# Variants of a nanobody against the nicking enzyme V.NaeI

The target was the type II nicking enzyme V.NaeI (vsr) from Lentzea aerocolonigenes.

Target sequence: MSDKSSRAAARARAHASGTYPAPLNAGRSRNMQANRRSGTKPEAALRSALFKLGYRYRKDFLLRLGDGVKVKPDIVFTARKVAVFIDGCFWHVCPDHGRQPTTNEWYWSPKLRRNVERDRTVNQSLTNAGWRVLRVWEHEELQDAVAAVVDTLHHLEHGFDTSAED

Starting nanobody, numbered sequentially along the chain: DVQLVESGGGLVQAGGSLRLSCAASGFTFSYEYMYWGRQAPGKGREWVSDISYSGGSTEYASSVKGRFTISRDNAKNTLYLQMNNLKPEDTALYYCVKDTWLRSTYEDSWGQGTQVTVSS

Here is the predicted structure of the unmutated complex.
């Protein structure tokens, strides 16, 4: 039926850097995280899938926002002002896999707090500048991540920003 | 290259004050979170305080909150730590540290430190 959680977790630990905790959901750990094991970064997998569907975007495009905030989203749709981030579960403290580090807590606890604070600041700054922000956890299935991006783009075309008819 | 040069340490009586400075170069200072770490003799390192790139957000270790104040001057590329009501347990080598945001690297940059010694 599904892969064993312990096998997926062991593979994630073998390929994860530093003191990152392994994913707890083995069924989802083979999507974008498993691509890291093959040398393929999660963002590369999502980019490739979107490209094959005919979408065009900028990767690692630097956005300079007000008050000195700058950010490089993993995928940028400049015309539609959609910024997509693929968040590592450990680094961005995901609800399912995030936990306080047990080794070198003096370093990692404040660092992870600062990262979450940066995420919040970046989201607010992008929103204030008229961007739609989509964040996707690296543990998500690739197809679910693709669907989320496509939904966001189609919502803008068919909902609030159908400028050619208006 | 990143360079962080701490100064302002010294010997002070308990209850006294010191102001630490850190001159930063080799990177765009105003784009980076900065923090102070310290290491007491024979003990592990600890985080003391950090500050956002604008100075709008600060945090402190519980052991120093209300006594220490972190600040920065982005025009002078300088990080500060005002230390008031110093206690013997504040004796340590104090480090200025450039935080590295996860999307670029995992390695923070550390200065060589400035010694603070609080006598009882």
């Amino acid at each position: 039926m599904s892969d064993k959680s312990s096998r997926a977790a062991a593979r994630a630990r073998a390929h994860a850097s530093g003191t990152y905790p392994a994913p707890l959901n083995a069924g989802r750990s083979r999507n974008m995280q498993a691509n890291r094991r093959s040398g393929t970064k999660p963002e590369a997998a999502l980019r490739s899938a979107l490209f094959k569907l005919g979408y065009r975007y900028r990767k690692d495009f630097l956005l300079r926002l007000g008050d000195g905030v700058k950010v490089k989203p993993d995928i940028v749709f400049t015309a539609r002002k959609v910024a997509v981030f693929i968040d590592g579960c450990f680094w961005h403290v995901c609800p399912d896999h995030g936990r306080q580090p047990t080794t070198n807590e003096w370093y990692w606890s404040p660092k992870l707090r600062r990262n979450v604070e940066r995420d919040r600041t970046v989201n607010q700054s992008l929103t204030n500048a008229g961007w739609r922000v989509l964040r996707v956890w690296e543990h998500e299935e690739l197809q679910d991540a693709v669907a989320a991006v496509v939904d966001t783009l189609h919502h803008l075309e068919h909902g609030f920003d159908t400028s050619a008819e208006d | 290259d990143v360079q962080l040069v701490e100064s302002g340490g010294g010997l002070v009586q308990a209850g006294g004050s010191l102001r630490l400075s850190c001159a930063a170069s080799g990177f765009t200072f105003s784009y980076e979170y900065m923090y102070w770490g310290r290491q007491a003799p024979g003990k592990g390192r600890e985080w003391v305080s950090d500050i956002s790139y604008s100075g709008g957000s600060t945090e402190y270790a519980s052991s120093v909150k209300g006594r220490f104040t972190i600040s920065r001057d982005n025009a002078k590329n300088t990080l500060y730590l005002q230390m008031n009501n110093l206690k013997p347990e504040d004796t340590a080598l104090y480090y200025c540290v450039k935080d590295t945001w996860l999307r670029s690297t995992y390695e923070d940059s550390w200065g060589q430190g400035t010694q603070v010694t609080v006598s009882s």

Every structure and binding effect described here was predicted by computation, not measured.

1. Against the starting design, Tyr31→Met + Tyr35→Asp likely lost on binding, by a wide margin. Both binder tyrosines sat in CDR1, where Tyr31 had rested against target Lys70 and Tyr35 against target Arg114. With both replaced, the binder could not be placed reliably on the target. Aromatic rings make good surfaces for long basic side chains to lie on, so lost packing was a plausible cause, though neither change could be blamed alone. The starting design remained the incumbent.

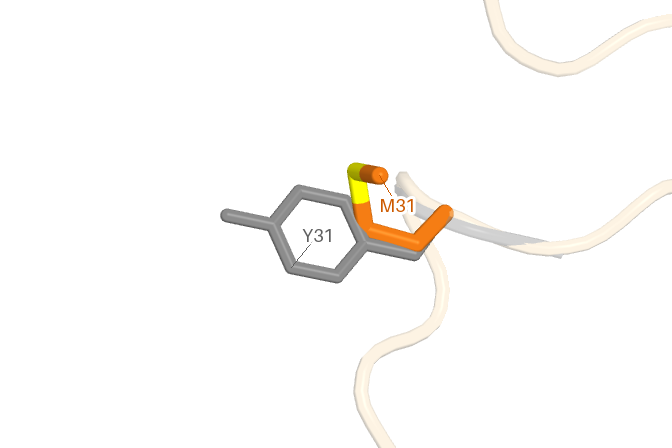
Tyr31→Met, with the old binder laid onto the new pose, the old side chain gray and the new one orange; target residues, blue elsewhere, are too distant to be drawn. In every panel, a dashed line is a polar contact in that particular model; some don't hold up in repeat predictions, and the text doesn't count them.

2. Judged against the incumbent, the Tyr31→Glu + Glu59→Tyr variant's predicted hold on the target was firmer. Binder Glu31 kept the packing on target Lys70, extended it to Arg64 and Gly68, and formed salt bridges with Arg64 and Lys70. In CDR2, Tyr59 lay against target Arg113 as the glutamate had, and added a hydrogen bond to Glu117. Binder Glu32 also paired with target Lys70, and binder Tyr53 reached target Gly68. An acid seemed well suited to this basic patch, although the comparison could not divide the credit. Both changes were carried forward.

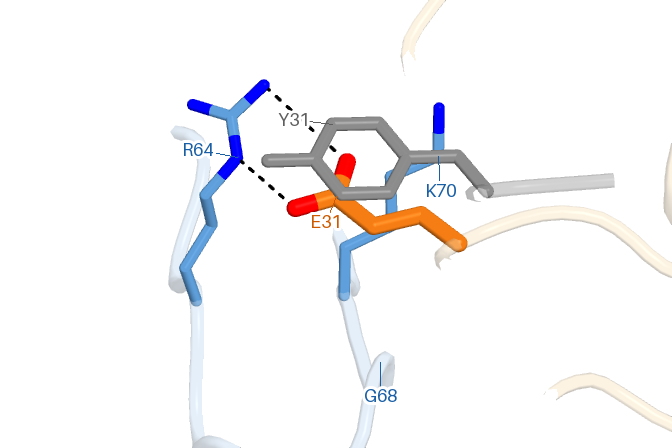
Tyr31→Glu, shown with target Arg64, Gly68 and Lys70.

3. The computed estimate was that Asp99→Glu weakened binding slightly. At this CDR3 position, either acid formed salt bridges with target Lys111, Arg114 and Arg118, but glutamate no longer packed against Arg114, and the binder shifted. Hydrogen bonds from binder Ser57 to target Glu117 and from the binder's Thr100 backbone to target Lys111 disappeared, while new contacts formed elsewhere. The longer side chain probably fitted this basic cluster less neatly, and Asp99 stayed.

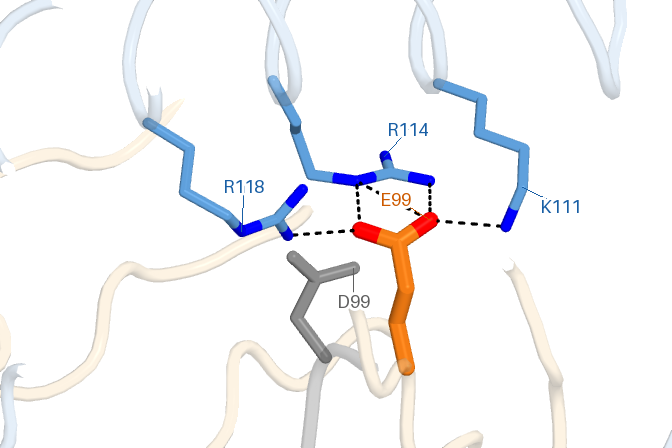
Asp99→Glu, shown with target Lys111, Arg114 and Arg118.

4. Relative to the incumbent, Trp101→Asp seemed to leave predicted complex formation about the same. The CDR3 tryptophan had covered target Val71, Asn115, Arg118 and Val122. Aspartate packed only against Arg118, but also formed a salt bridge with it. Among other adjustments, binder Leu102 settled against target Trp91 and Lys111, and binder Ser57 lost its hydrogen bond to target Glu117. Charge pairing may have roughly repaid the lost surface. The incumbent kept Trp101.

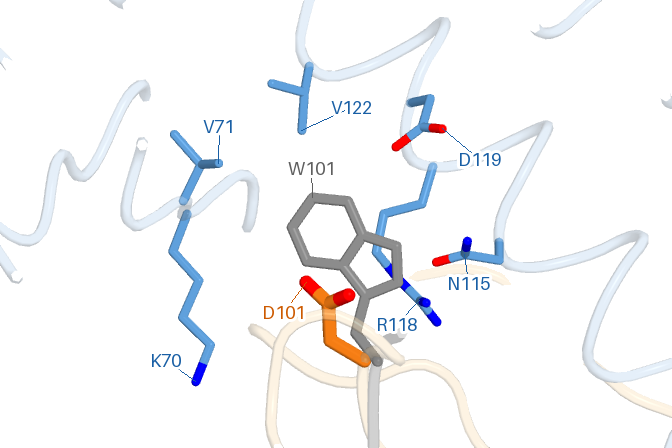
Trp101→Asp, with nearby target residues including Val71, Asn115, Arg118 and Val122.

5. The call for Asp50→Tyr was that predicted binding went sharply down. In CDR2, Asp50 had formed salt bridges with target Arg113 and Arg114 and packed against the latter. The tyrosine variant yielded no trustworthy model of the complex. Losing the charge beside these helical arginines, adding a bulky ring, or both could have been responsible. The change was dropped.

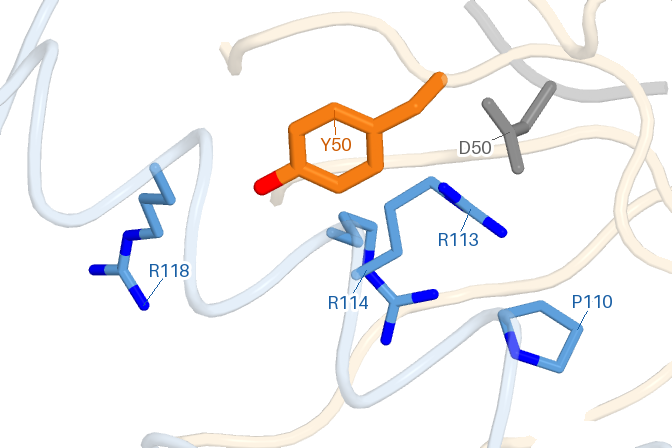
Asp50→Tyr, shown with target Pro110, Arg113, Arg114 and Arg118.

6. With Trp101→Tyr, modelled binding improved slightly over the incumbent. The tyrosine gave up target Val71 but preserved the packing on Asn115, Arg118 and Val122, and it both touched and hydrogen-bonded to Asp119. A ring tipped with a hydroxyl seemed to suit this stretch of helix, which mixed nonpolar surface with polar groups. Tyr101 became part of the incumbent.

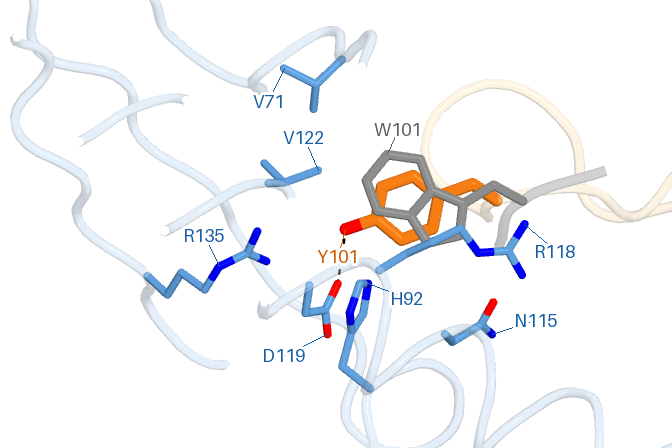
Trp101→Tyr, with nearby target residues including Asn115, Arg118, Asp119 and Val122.

7. Against the incumbent, Tyr59→Arg + Thr100→Tyr was predicted to lose on binding. Binder Tyr59 had leaned on target Arg113 and hydrogen-bonded to Glu117, whereas arginine brought a positive charge close to target Arg113 and Arg114. The salt bridge from binder Asp50 to target Arg113 was lost, as was the hydrogen bond from binder Tyr33 to target Glu117. In CDR3, position 100 kept its backbone hydrogen bond to target Lys111. Repulsion at position 59 looked the likelier cause, though this pairing could not establish it. Neither change was kept.

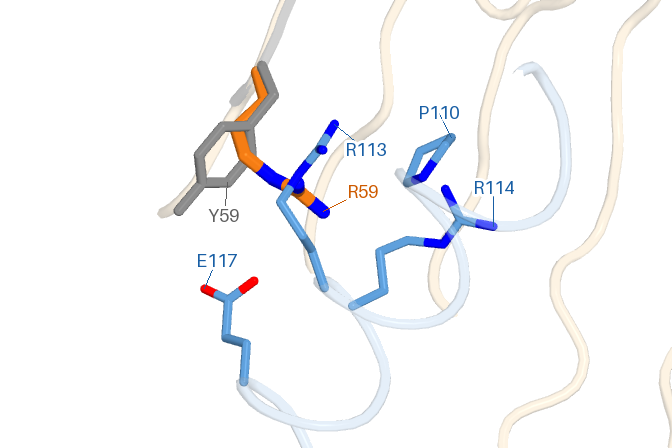
Tyr59→Arg, shown with target Pro110, Arg113, Arg114 and Glu117.

8. Judged against the incumbent, the Asp50→Ser variant's computed hold on the target was far looser. Serine had no charge to offer target Arg113 and Arg114, and no dependable bound arrangement emerged. Since a small side chain fared much as the large tyrosine had, the missing carboxylate explained both results better than crowding did. Asp50 was retained.

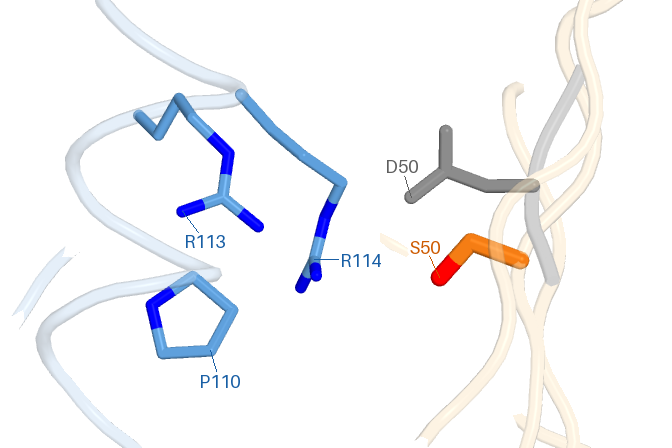
Asp50→Ser, shown with target Pro110, Arg113 and Arg114.

9. The prediction was that Glu32→Tyr + Leu102→Glu strengthened binding. In CDR1, position 32 exchanged its salt bridge with target Lys70 for a hydrogen bond. In CDR3, position 102 gave up packing on target Trp91 and Asn115 and formed its own salt bridge with Lys70. Binder Glu31 lost its packing on target Arg64. Engaging the lysine from both loops may have outweighed those losses, but the gain could be assigned only to the pair. Both changes entered the incumbent.

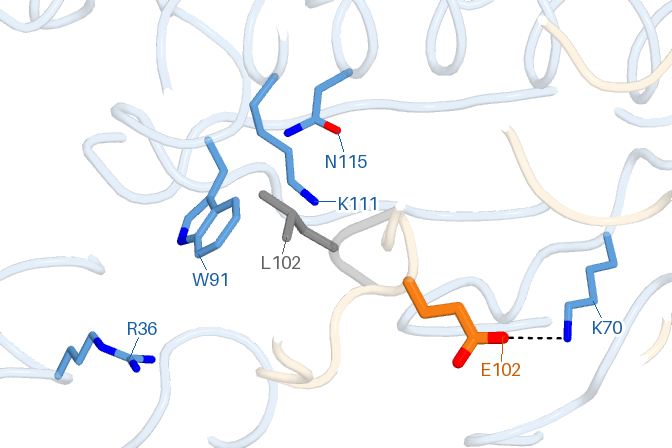
Leu102→Glu, shown with target Arg36, Lys70, Trp91, Lys111 and Asn115.

10. Relative to the incumbent, Arg103→Ser seemed to leave modelled complex formation unaffected. This CDR3 arginine had formed salt bridges with target Asp74 and Asp87, rested on Phe85 and hydrogen-bonded to the Ile86 backbone, but it also lay near the like charge of target Arg135. Serine instead touched target Trp91 and made a backbone hydrogen bond to it, while binder Glu102 paired with target Arg37 and binder Ser104 met target Arg36. The arginine's contacts were apparently replaceable, but with no clear gain the incumbent stood.

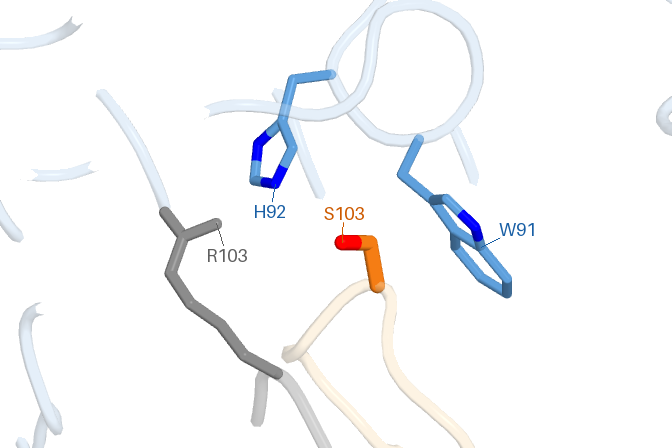
Arg103→Ser, with the old binder laid onto the new pose, beside target Trp91 and His92.

11. The call for Thr100→Tyr alone was that predicted binding stayed flat. The hydrogen bond to target Lys111 ran through the binder's backbone, so it survived the new side chain. Binder Thr105 gained packing on target Trp91 and Trp108 without evident benefit. Although the incumbent had changed since variant 7, this result pointed further toward Arg59 as the source of that loss. Thr100 stayed.

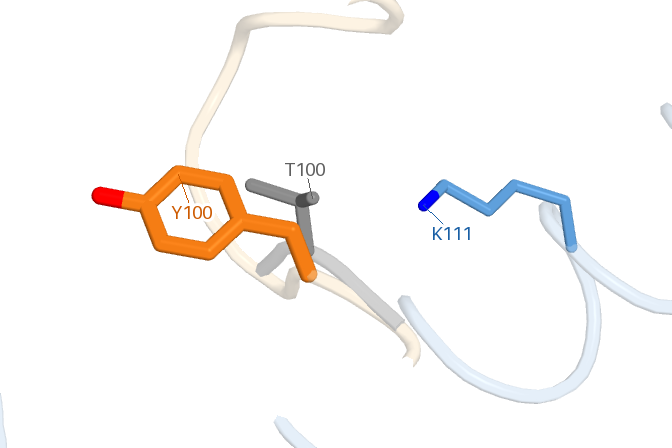
Thr100→Tyr, shown with target Lys111.

12. With Arg103→Gly, computed binding improved over the incumbent. Glycine surrendered the arginine's salt bridges and only grazed target Trp91, Tyr107, Trp108 and Lys111. The new interactions arose next door, where binder Glu102 packed against and hydrogen-bonded to target His92, and made a backbone hydrogen bond to Asn115. Relief of repulsion from target Arg135 was unlikely to be the whole explanation, because serine had also removed the charge and merely tied. Glycine's backbone freedom may have let the loop settle more favorably. Gly103 was carried forward.

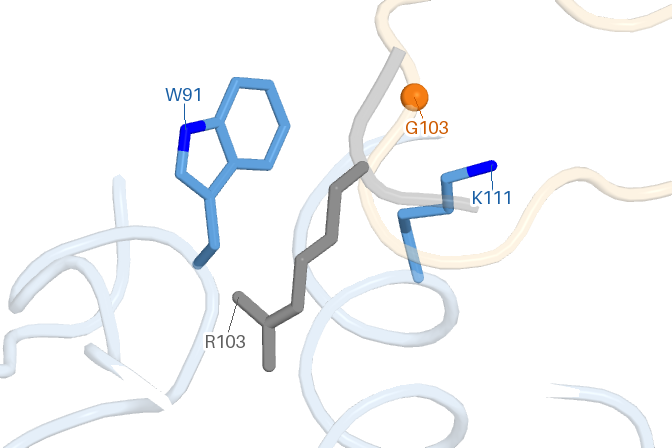
Arg103→Gly, with the old binder laid onto the new pose, beside target Trp91 and Lys111.

13. Against the incumbent, Tyr59→Glu likely tied on binding. Restoring the starting residue kept the packing on target Arg113 and removed the hydrogen bond to Glu117. Meanwhile, target Lys111 lost a hydrogen bond with binder Thr100 and gained one with the backbone of binder Gly103. The tie suggested that Glu31 had supplied most of the gain in variant 2, with the caveat that other positions had changed since. Tyr59 remained.

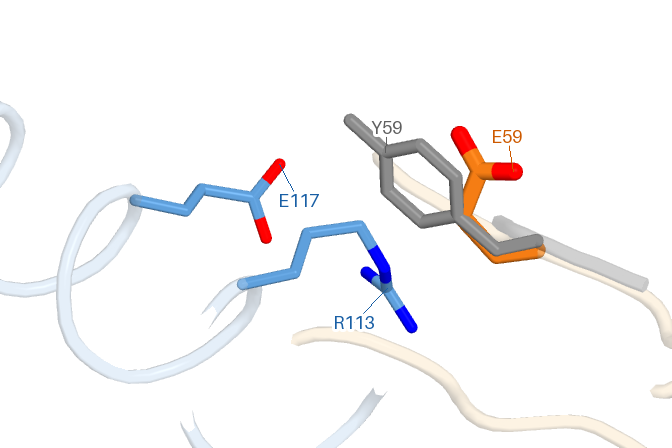
Tyr59→Glu, shown with target Arg113 and Glu117.

14. Judged against the incumbent, the Gly103→Gln + Ser104→Tyr variant's predicted hold was neither firmer nor looser. Where glycine had made little contact, Gln103 lay against target Trp91 and hydrogen-bonded to His92 and the backbones of Ile86 and Gly88. Its CDR3 neighbor at 104 traded a backbone hydrogen bond to target Tyr107 for packing on Arg7, Met32, Arg36 and Trp91. However, binder Glu102 lost its hydrogen bond to target His92, and binder Tyr101 drew away from target Val122. Such losses may have offset the broader footprint, and neither change was adopted.

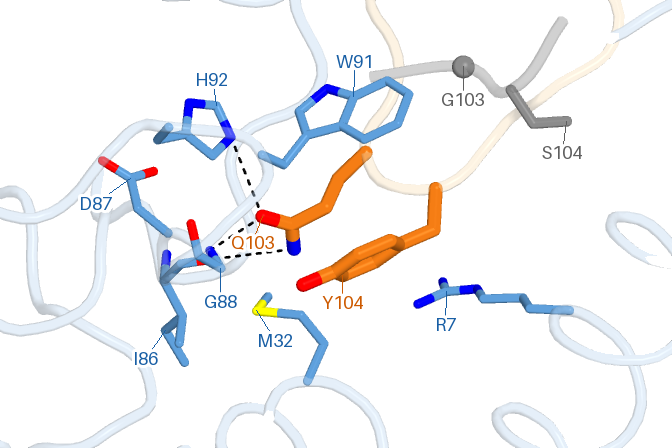
Gly103→Gln + Ser104→Tyr, with the old binder laid onto the new pose, among target Arg7, Met32, Ile86, Asp87, Gly88, Trp91 and His92.

The best design overall was variant 12, which carried Tyr31→Glu + Glu32→Tyr + Glu59→Tyr + Trp101→Tyr + Leu102→Glu + Arg103→Gly. It was predicted to bind far better than the start, and its interface was modelled with confidence.

Final sequence: DVQLVESGGGLVQAGGSLRLSCAASGFTFSEYYMYWGRQAPGKGREWVSDISYSGGSTYYASSVKGRFTISRDNAKNTLYLQMNNLKPEDTALYYCVKDTYEGSTYEDSWGQGTQVTVSS

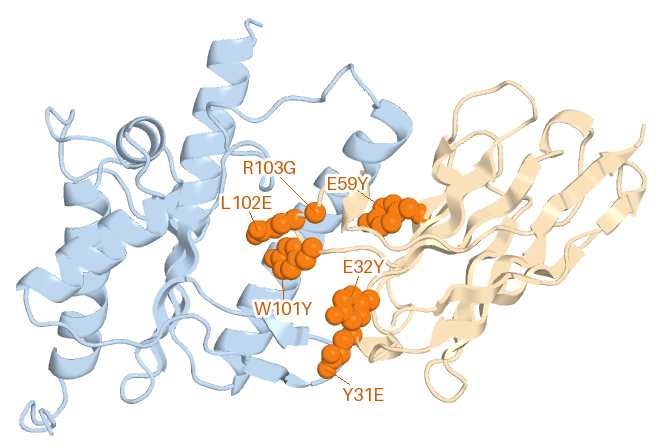
The whole final complex, with the target pale blue, the binder pale orange and the side chains that differ from the start as orange spheres.

The predictions favored a binder that met this target's basic surface with acids and surrounded them with aromatic rings. At the center, binder Asp50 paired with target Arg113 and Arg114, and binder Asp99 with target Lys111, Arg114 and Arg118. Binder Tyr33 and Tyr35 flanked target Arg114, while the framework's Arg45, Trp47 and Trp110 covered target Trp106 and Pro110. At the patch around target Arg64 and Lys70, the preferred designs had glutamate at binder position 31, along with the jointly introduced Tyr32 and Glu102, the latter ending up against target His92. In CDR3, tyrosine had a slight edge at 101, where it reached target Asp119, and glycine did better than arginine at 103. Position 59 accepted tyrosine or glutamate, and position 100 threonine or tyrosine.

The predictions argued most strongly against removing the acid at binder position 50 and against the combination of Met31 and Asp35. They also appeared to disfavor a positive charge at 59 and, mildly, a longer acid at 99. A wider footprint did not by itself improve predicted binding, so each new contact was best weighed against what its neighbors gave up.